The target was a DUF6504 domain-containing protein from Alicyclobacillus.

Target sequence: MTRLVHRPIIVTETMPDTGAPAVFIDRGHKHVVKTVLDRWIESGKWWEGERYRTVYRVMTDTLAIYELELQGGKWTLYRVYD

Starting antibody Fv, with each chain numbered sequentially: VH: QVQLVQSGAEVKKPGASVKVSCKASGYTFTSYAISWVRQAPGQGLEWMGVIGSGGTTEYAQKLQGRVTMTTDTSTSTAYMELRSLRSDDTAVYYCARLSLKGMDVWGQGTTVTVSS VL: DIQMTQSPSSLSASVGDRVTITCRASEDVGTSVSWYQQKPGKAPKLLIYAADKLETGVPSRFSGSGSGTDFTLTISSLQPEDFATYYCQQDYRGVTFGQGTKLEIK

Computed backbone of the complex, before any changes:
């Protein structure tokens, strides 16, 4: 099961080689990324000035899976895998 | 040679605002968050908030509504503004780089004195 | 908010002594605890992170242990330069410091 969330998060550290999120805060809780499972780029609504989105599917040290989205320098929790 | 250098000491009257700067060097500024911590004279450390990559913030509940944290990535500088100052806001204000290890690099501190 | 309670508030010990400072979290914080040393007039310095990992450049006489709610910082053989105040800190949810432990050396 997955749920769309679209909630701002605080990325407190990125991985030096790739820029992938290494640590993030969601609703005050710290999450540590164990594994980056996937990375892709999605087009925005460019005809409305929307920028590209970079999406990272990550697994945390608690084995939870999230999609984290970077758009225009802002990070969001896009999807939760339940 | 990772370094955080803060702006100089300030003396303010109650009701004023203060904005402290924190210039980073020696690392990729956008890869780490900046946390702010203050310490009243003779007291312990008090966390104020954090600003992450992309400018998203979390503030300590006590300060919500009075504090604003920002960054300027073009100058690798973080800012903390505290408004509606009171005498009990007298403290040394620190910025610190936040990593998986915690606050691994600290600025030298900025003394803010609030007195009538 | 998660409270961090340090014990003792202050202590006095001799060079060469083994010193233990404890910190208790009001709820389970896993291993998300760091320890800082602060000398008068200086910024804090990170000693221990992730409960038991020694930061680079910190002498091996410092060690940390614990998980969940109970954490300790140990100095195995106290040196004159270890005169300072020590703080624990959790960052599991929000950020909270202990009230500090002042260590005095004769």
């Amino acid at each position: 099961m997955t749920r769309l969330v679209h909630r701002p998060i605080i990325v407190t550290e990125t991985m030096p080689d790739t820029g992938a999120p290494a640590v993030f805060i969601d609703r005050g809780h710290k999450h540590v990324v164990k594994t980056v499972l996937d990375r892709w780029i999605e087009s925005g609504k460019w005809w409305e000035g929307e920028r590209y989105r970079t999406v990272y599917r990550v697994m945390t040290d608690t084995l939870a899976i999230y999609e984290l989205e970077l758009q225009g320098g802002k990070w969001t929790l896009y999807r939760v895998y339940d | 040679q990772v370094q955080l250098v803060q702006s100089g000491a300030e003396v303010k009257k109650p009701g004023a605002s203060v904005k402290v700067s924190c210039k980073a060097s020696g690392y990729t500024f956008t890869s780490y968050a900046i946390s702010w911590v203050r310490q009243a004279p003779g007291q312990g450390l008090e966390w104020m908030g954090v600003i992450g990559s992309g400018g998203t913030t979390e503030y300590a509940q006590k300060l919500q509504g009075r504090v604003t944290m920002t960054t300027d990535t073009s100058t690798s500088t973080a800012y903390m503004e505290l408004r509606s100052l009171r005498s009990d806001d007298t403290a040394v204000y620190y910025c610190a780089r936040l990593s998986l290890k915690g606050m691994d690099v600290w600025g030298q501190g900025t003394t803010v004195t609030v007195s009538s | 908010d998660i409270q961090m309670t340090q014990s003792p508030s202050s202590l006095s010990a001799s060079v060469g002594d083994r010193v233990t400072i404890t910190c208790r979290a009001s709820e389970d914080v896993g291993t998300s605890v760091s320890w800082y040393q602060q000398k008068p007039g200086k910024a804090p310095k990170l000693l221990i992170y992730a409960a038991d990992k020694l930061e680079t450049g910190v002498p091996s006489r410092f060690s940390g242990s614990g998980s969940g709610t109970d954490f300790t910082l140990t100095i195995s053989s106290l040196q004159p330069e270890d005169f300072a105040t020590y703080y624990c800190q959790q960052d599991y949810r929000g950020v909270t410091f202990g009230q500090g432990t002042k260590l005095e050396i004769k």

All structures and effects on binding described here were computed, not measured.

The first step substituted T to I at position 57 of the heavy chain, in CDR-H2, where the threonine only grazed target I10. Predicted binding after the substitution was much weaker, so the starting design remained the baseline, the best design so far. Isoleucine made the same marginal contact. It trades a hydroxyl for extra hydrocarbon, but the contacts did not explain so large a loss.

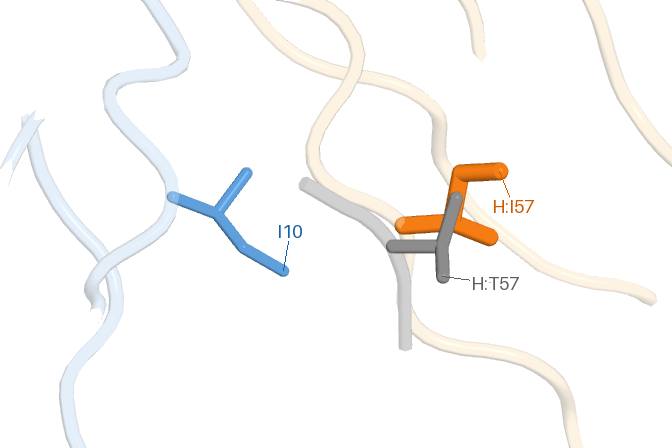
T to I at heavy position 57 near target I10, with the old side chain gray, the new one orange and target residues blue. Here and below, any dashes link polar atoms that lie close in one sampled model; the text follows the consensus of the predictions, so the two can differ.

Step 2 tried L to P at position 100, in heavy CDR-H3. The leucine rested against target V23 and V32, and its backbone hydrogen-bonded to target E13. With proline present, the binder's hold was predicted to loosen sharply, and leucine stayed. The variant could not be placed on the target with confidence. Proline has no amide hydrogen, restricts the backbone and reaches less far than leucine, so it may have compromised both the hydrogen bond and the hydrophobic contact.

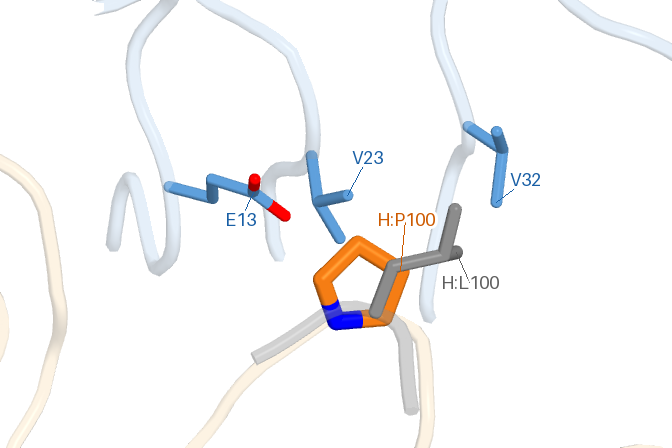
L to P at heavy position 100, with target E13, V23 and V32.

Step 3 combined heavy Y to F at position 32, V to Y at position 50 and E to P at position 58 with light R to D at position 93. Heavy Y32 lay against target E13, and light R93 against target H29. Heavy V50 and E58 both skimmed target I10 and I25, with E58 also near target G28. The variant was predicted to bind far worse and was discarded. No reliable pose emerged. A bulky ring at 50, a rigid proline at 58 or the charge reversal at 93 could each have been disruptive, but their effects could not be separated.

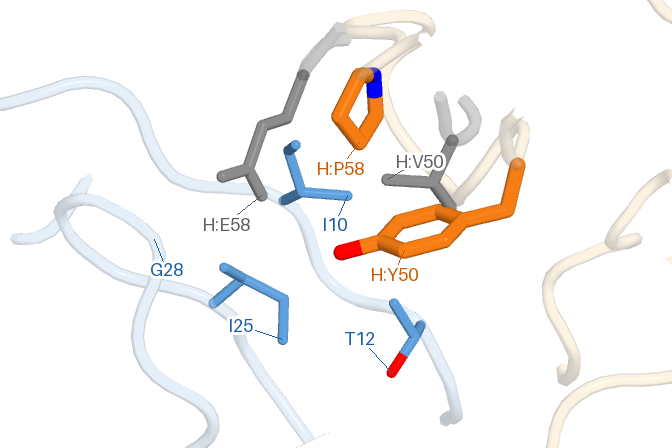
V to Y at heavy position 50 and E to P at heavy position 58, with target I10, T12, I25 and G28.

Step 4 was S to N at position 31, in heavy CDR-H1. The serine paired backbone to backbone with target T14 and made a further hydrogen bond to it. The predicted effect on binding had no clear direction, and serine was retained. Asparagine reproduced these interactions, which suggested that either small polar side chain could serve.

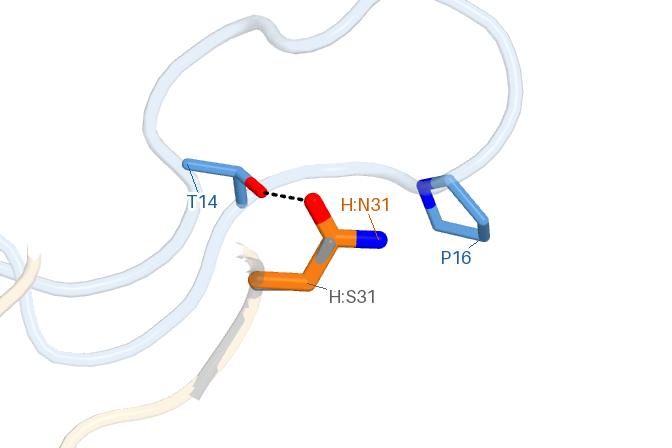
S to N at heavy position 31, with target T14 and P16.

Step 5 took heavy position 58 by itself, substituting E to K. The glutamate made only glancing contact with target I10, I25 and G28. Predicted affinity fell far below the baseline, which stood unchanged. The variant had no dependable pose, so its contacts could not be read. One possibility was that a positive charge sat poorly near target R27 and the hydrophobic isoleucines.

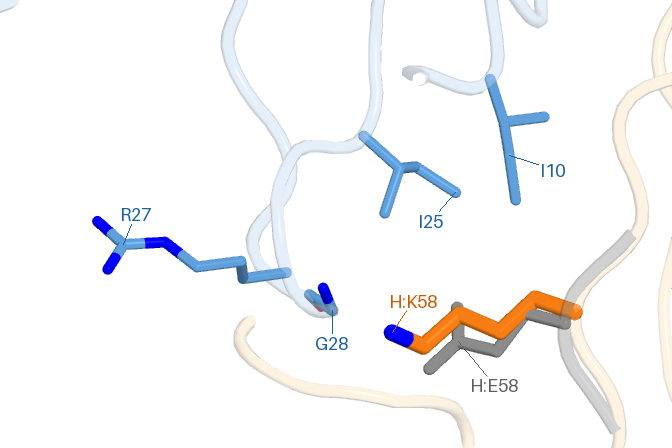
E to K at heavy position 58, overlaid on the earlier design's pose, with target I10, I25, R27 and G28.

Step 6 substituted S to I at position 53, in heavy CDR-H2, where the serine formed a main-chain hydrogen bond with target V11. Predicted binding afterward was stronger, and the variant became the baseline. Isoleucine preserved that bond and laid its side chain along target V11, T12, E13 and T14. The gain probably came from covering strand surface that serine was too small to reach. Even polar residues such as threonine and glutamate offer carbon atoms for this kind of packing.

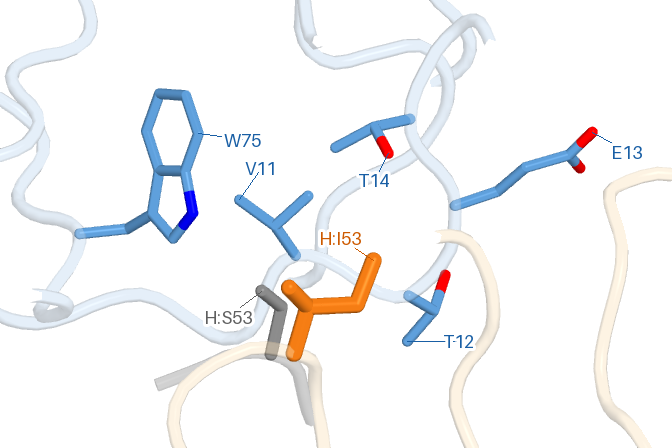
S to I at heavy position 53, with target V11, T12, E13, T14 and W75.

Step 7 joined heavy S to Y at position 31 and L to E at position 98 with light Y to F at position 92 and R to K at position 93. Heavy S31 bonded to the backbone of target T14, and heavy L98 sat against target T12. Both light residues contacted target H29, and Y92 also paired with the backbone of target K30. With these substitutions, the modelled hold loosened greatly, and none was kept.

Heavy Y31 retained its backbone bond, packed against target P16 and hydrogen-bonded to that proline's backbone. The light residues kept their contacts, but heavy E98 scarcely reached target T12. Replacing hydrophobic packing with a charge was a plausible cause, though it was not tested alone.

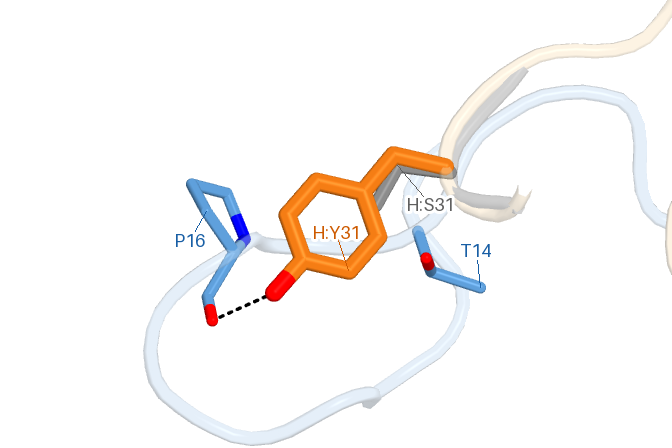
S to Y at heavy position 31, with target T14 and P16.

Step 8 tried A to T at position 33, in heavy CDR-H1. The alanine nestled against target T12, and their backbones were hydrogen-bonded. The variant was predicted to bind much worse, so alanine stayed. Threonine kept both interactions and even added a hydrogen bond to the backbone of T12, so the contacts alone did not account for the result. A branched side chain may have been crowded where the backbones ran so close.

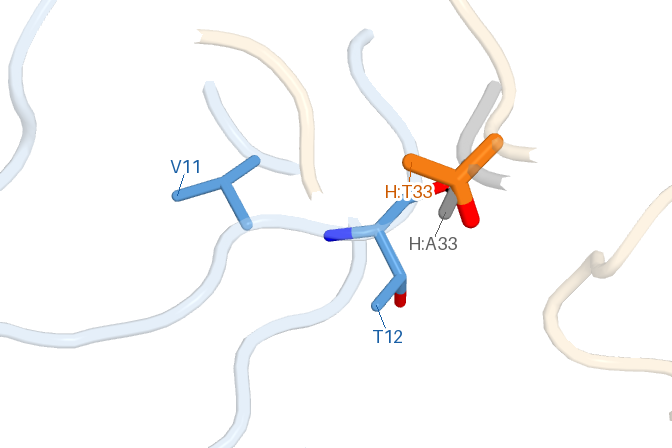
A to T at heavy position 33, with target V11 and T12.

Step 9 combined heavy Y to F at position 32, E to Q at position 58 and L to F at position 98 with light R to I at position 93. In that order, the old residues lay against target E13, brushed target I10, I25 and G28, packed against target T12, and leaned on target H29. The predicted direction for binding was upward, and all four entered the baseline.

Each new residue kept its predecessor's partners, and the unchanged light S32 gained a hydrogen bond to target K30. The set removed two charges and made the surface more hydrophobic, which may have lowered the cost of shedding water on binding. No single substitution could be credited.

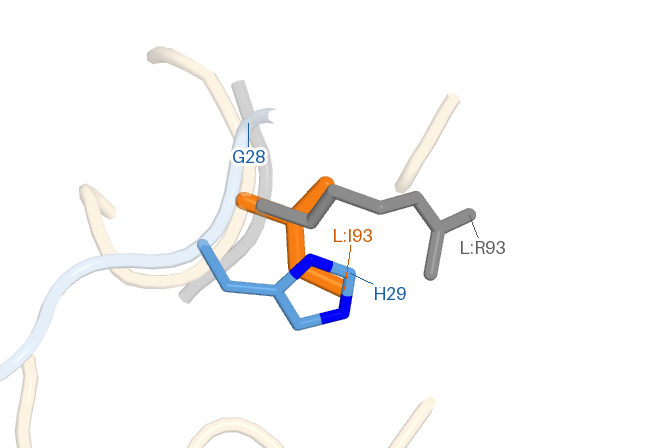
R to I at light position 93, with target G28 and H29.

Step 10 was G to L at position 55, in heavy CDR-H2, where the glycine just reached target K74. Computed affinity dropped steeply relative to the baseline, and glycine was kept. The leucine variant yielded no trustworthy pose. Glycine can adopt backbone angles that other residues resist, so leucine may have distorted the turn next to heavy G54, which hydrogen-bonded to target K74, or simply lacked room.

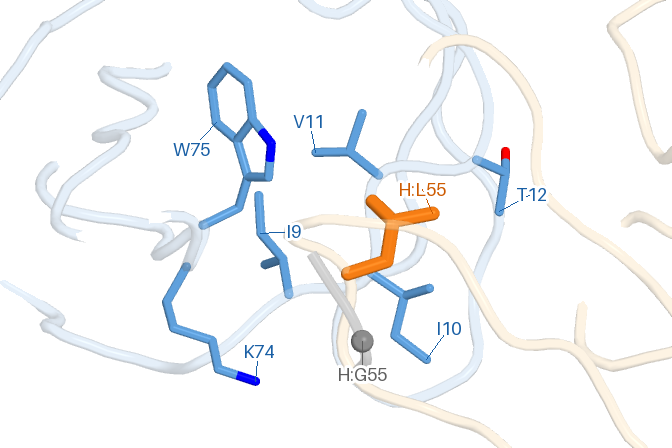
G to L at heavy position 55, overlaid on the earlier design's pose, with target I9 through T12, K74 and W75.

Step 11 returned to heavy S to N at position 31. In the current baseline, the serine held target T14 only through the backbone. Predicted binding after the substitution was about the same, and serine again stayed. Asparagine kept the backbone pairing and added a hydrogen bond to T14. That bond may have done little more than replace one with water.

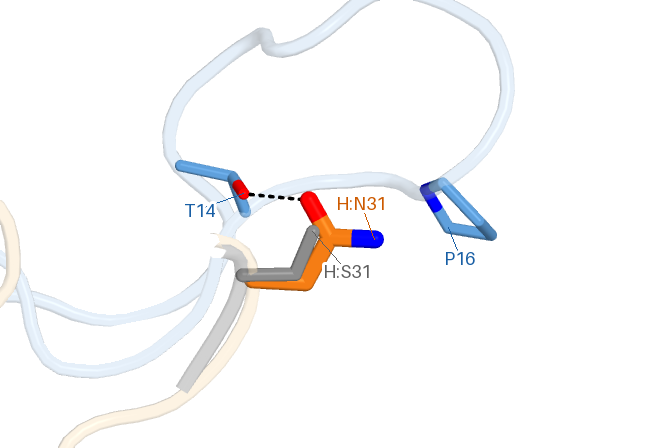
S to N at heavy position 31, shown with target T14 and P16.

Step 12 substituted S to G at position 99, in heavy CDR-H3, where the serine had faint contact with target E13. With glycine present, the hold was expected to tighten, and this design became the baseline. Glycine only brushed target T12 and E13, while light G94 lost its backbone hydrogen bond to target G28. The contacts gave no clear reason for the gain. Removing the side chain perhaps let the loop settle more comfortably between heavy F98 and L100.

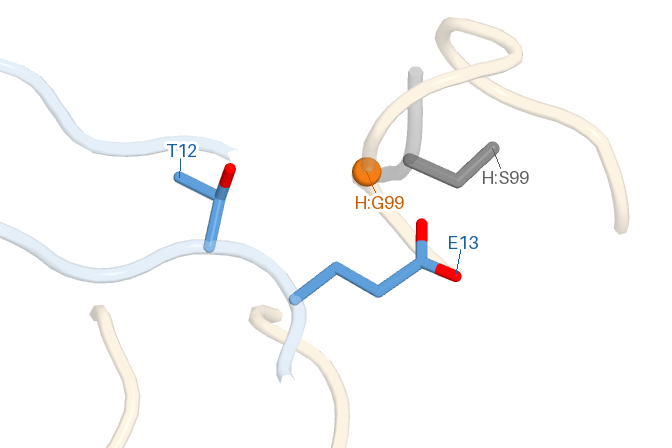
S to G at heavy position 99, with target T12 and E13.

Step 13 tried F to Y at position 32 of the heavy chain, restoring the original residue where phenylalanine lay against target E13. The variant was predicted to bind about as well, and phenylalanine remained. Tyrosine packed against the same glutamate, so the hydroxyl seemed to matter little. This also suggested that the gain in step 9 had come mainly from the other substitutions.

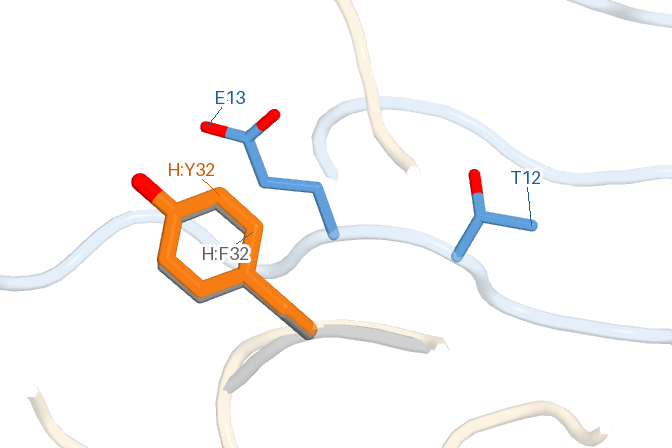
F to Y at heavy position 32, with target T12 and E13.

Step 14 was G to Y at position 99 of the heavy chain, where glycine lightly touched target T12 and E13. The predicted direction for binding was steeply downward, and the baseline kept glycine. Tyrosine packed against E13, heavy I53 regained packing with target T12, and light G94 recovered its bond to target G28. These added contacts did not explain the loss. Since glycine had outperformed both serine and tyrosine, the loop probably needed space or flexibility here.

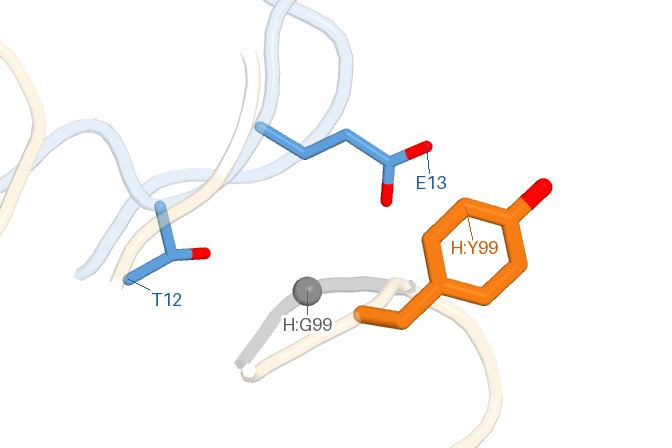
G to Y at heavy position 99, with target T12 and E13.

Step 15 substituted T to S at position 56, in heavy CDR-H2, where the threonine rested on target I10. Predicted affinity stayed roughly level with the baseline, so threonine was retained. Serine still packed against I10, implying that the extra methyl group contributed little.

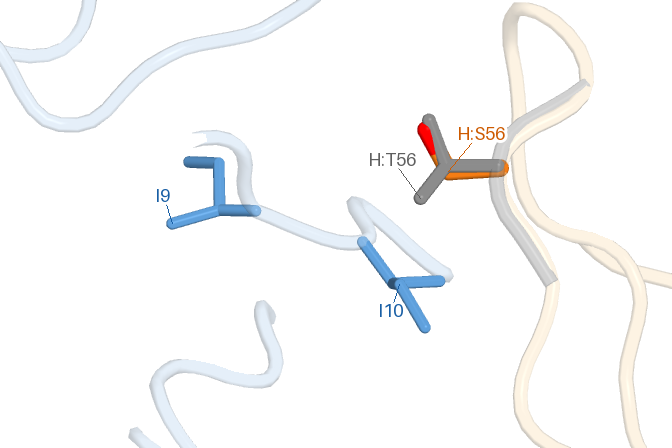
T to S at heavy position 56, with target I9 and I10.

The best design overall was the one reached in step 12. It carried heavy F32, I53, Q58, F98 and G99 together with light I93. It was predicted to bind far better than the starting design, with a confidently modelled interface.

Final sequence: VH: QVQLVQSGAEVKKPGASVKVSCKASGYTFTSFAISWVRQAPGQGLEWMGVIGIGGTTQYAQKLQGRVTMTTDTSTSTAYMELRSLRSDDTAVYYCARFGLKGMDVWGQGTTVTVSS VL: DIQMTQSPSSLSASVGDRVTITCRASEDVGTSVSWYQQKPGKAPKLLIYAADKLETGVPSRFSGSGSGTDFTLTISSLQPEDFATYYCQQDYIGVTFGQGTKLEIK

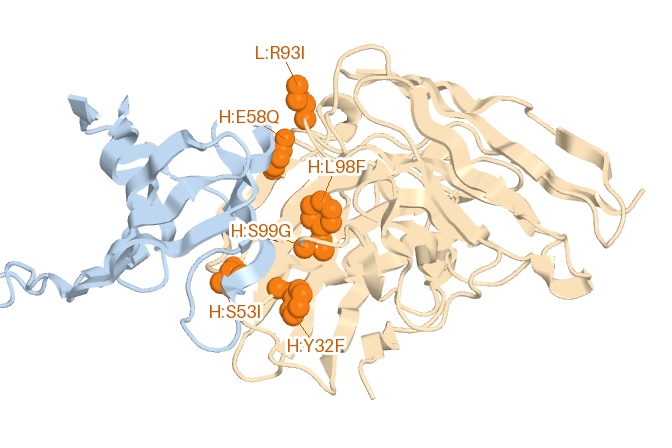
The whole final complex, with the target pale blue, the binder pale orange and side chains that differ from the start as orange spheres.

Taken together, the predictions favored a binder that paired its backbone with the target strand, through heavy positions 53, 33 and 31 to target V11, T12 and T14. Side chains covered that strand, with isoleucine at heavy 53, either aromatic ring tested at heavy 32 and a hydrophobic residue at heavy 98. Heavy L100 bonded to target E13 and packed against target V23 and V32, while heavy G54 held target K74. On the light chain, D91 formed a salt bridge with target K30, Y92 paired with that lysine's backbone, and Y92 and I93 packed against target H29. Light I93, heavy F98 and heavy Q58 were supported only as part of a group.

On the heavy chain, the predictions preferred alanine at 33 and glycine at 55 and 99, and accepted serine or asparagine at 31 and serine or threonine at 56. They disfavored threonine at 33, leucine at 55, isoleucine at 57, lysine at 58, tyrosine at 99 and proline at 100. Extra hydrogen bonds alone brought no predicted gain. The calculations favored adding hydrophobic bulk where the strand had room for it and keeping the apparently tight positions small.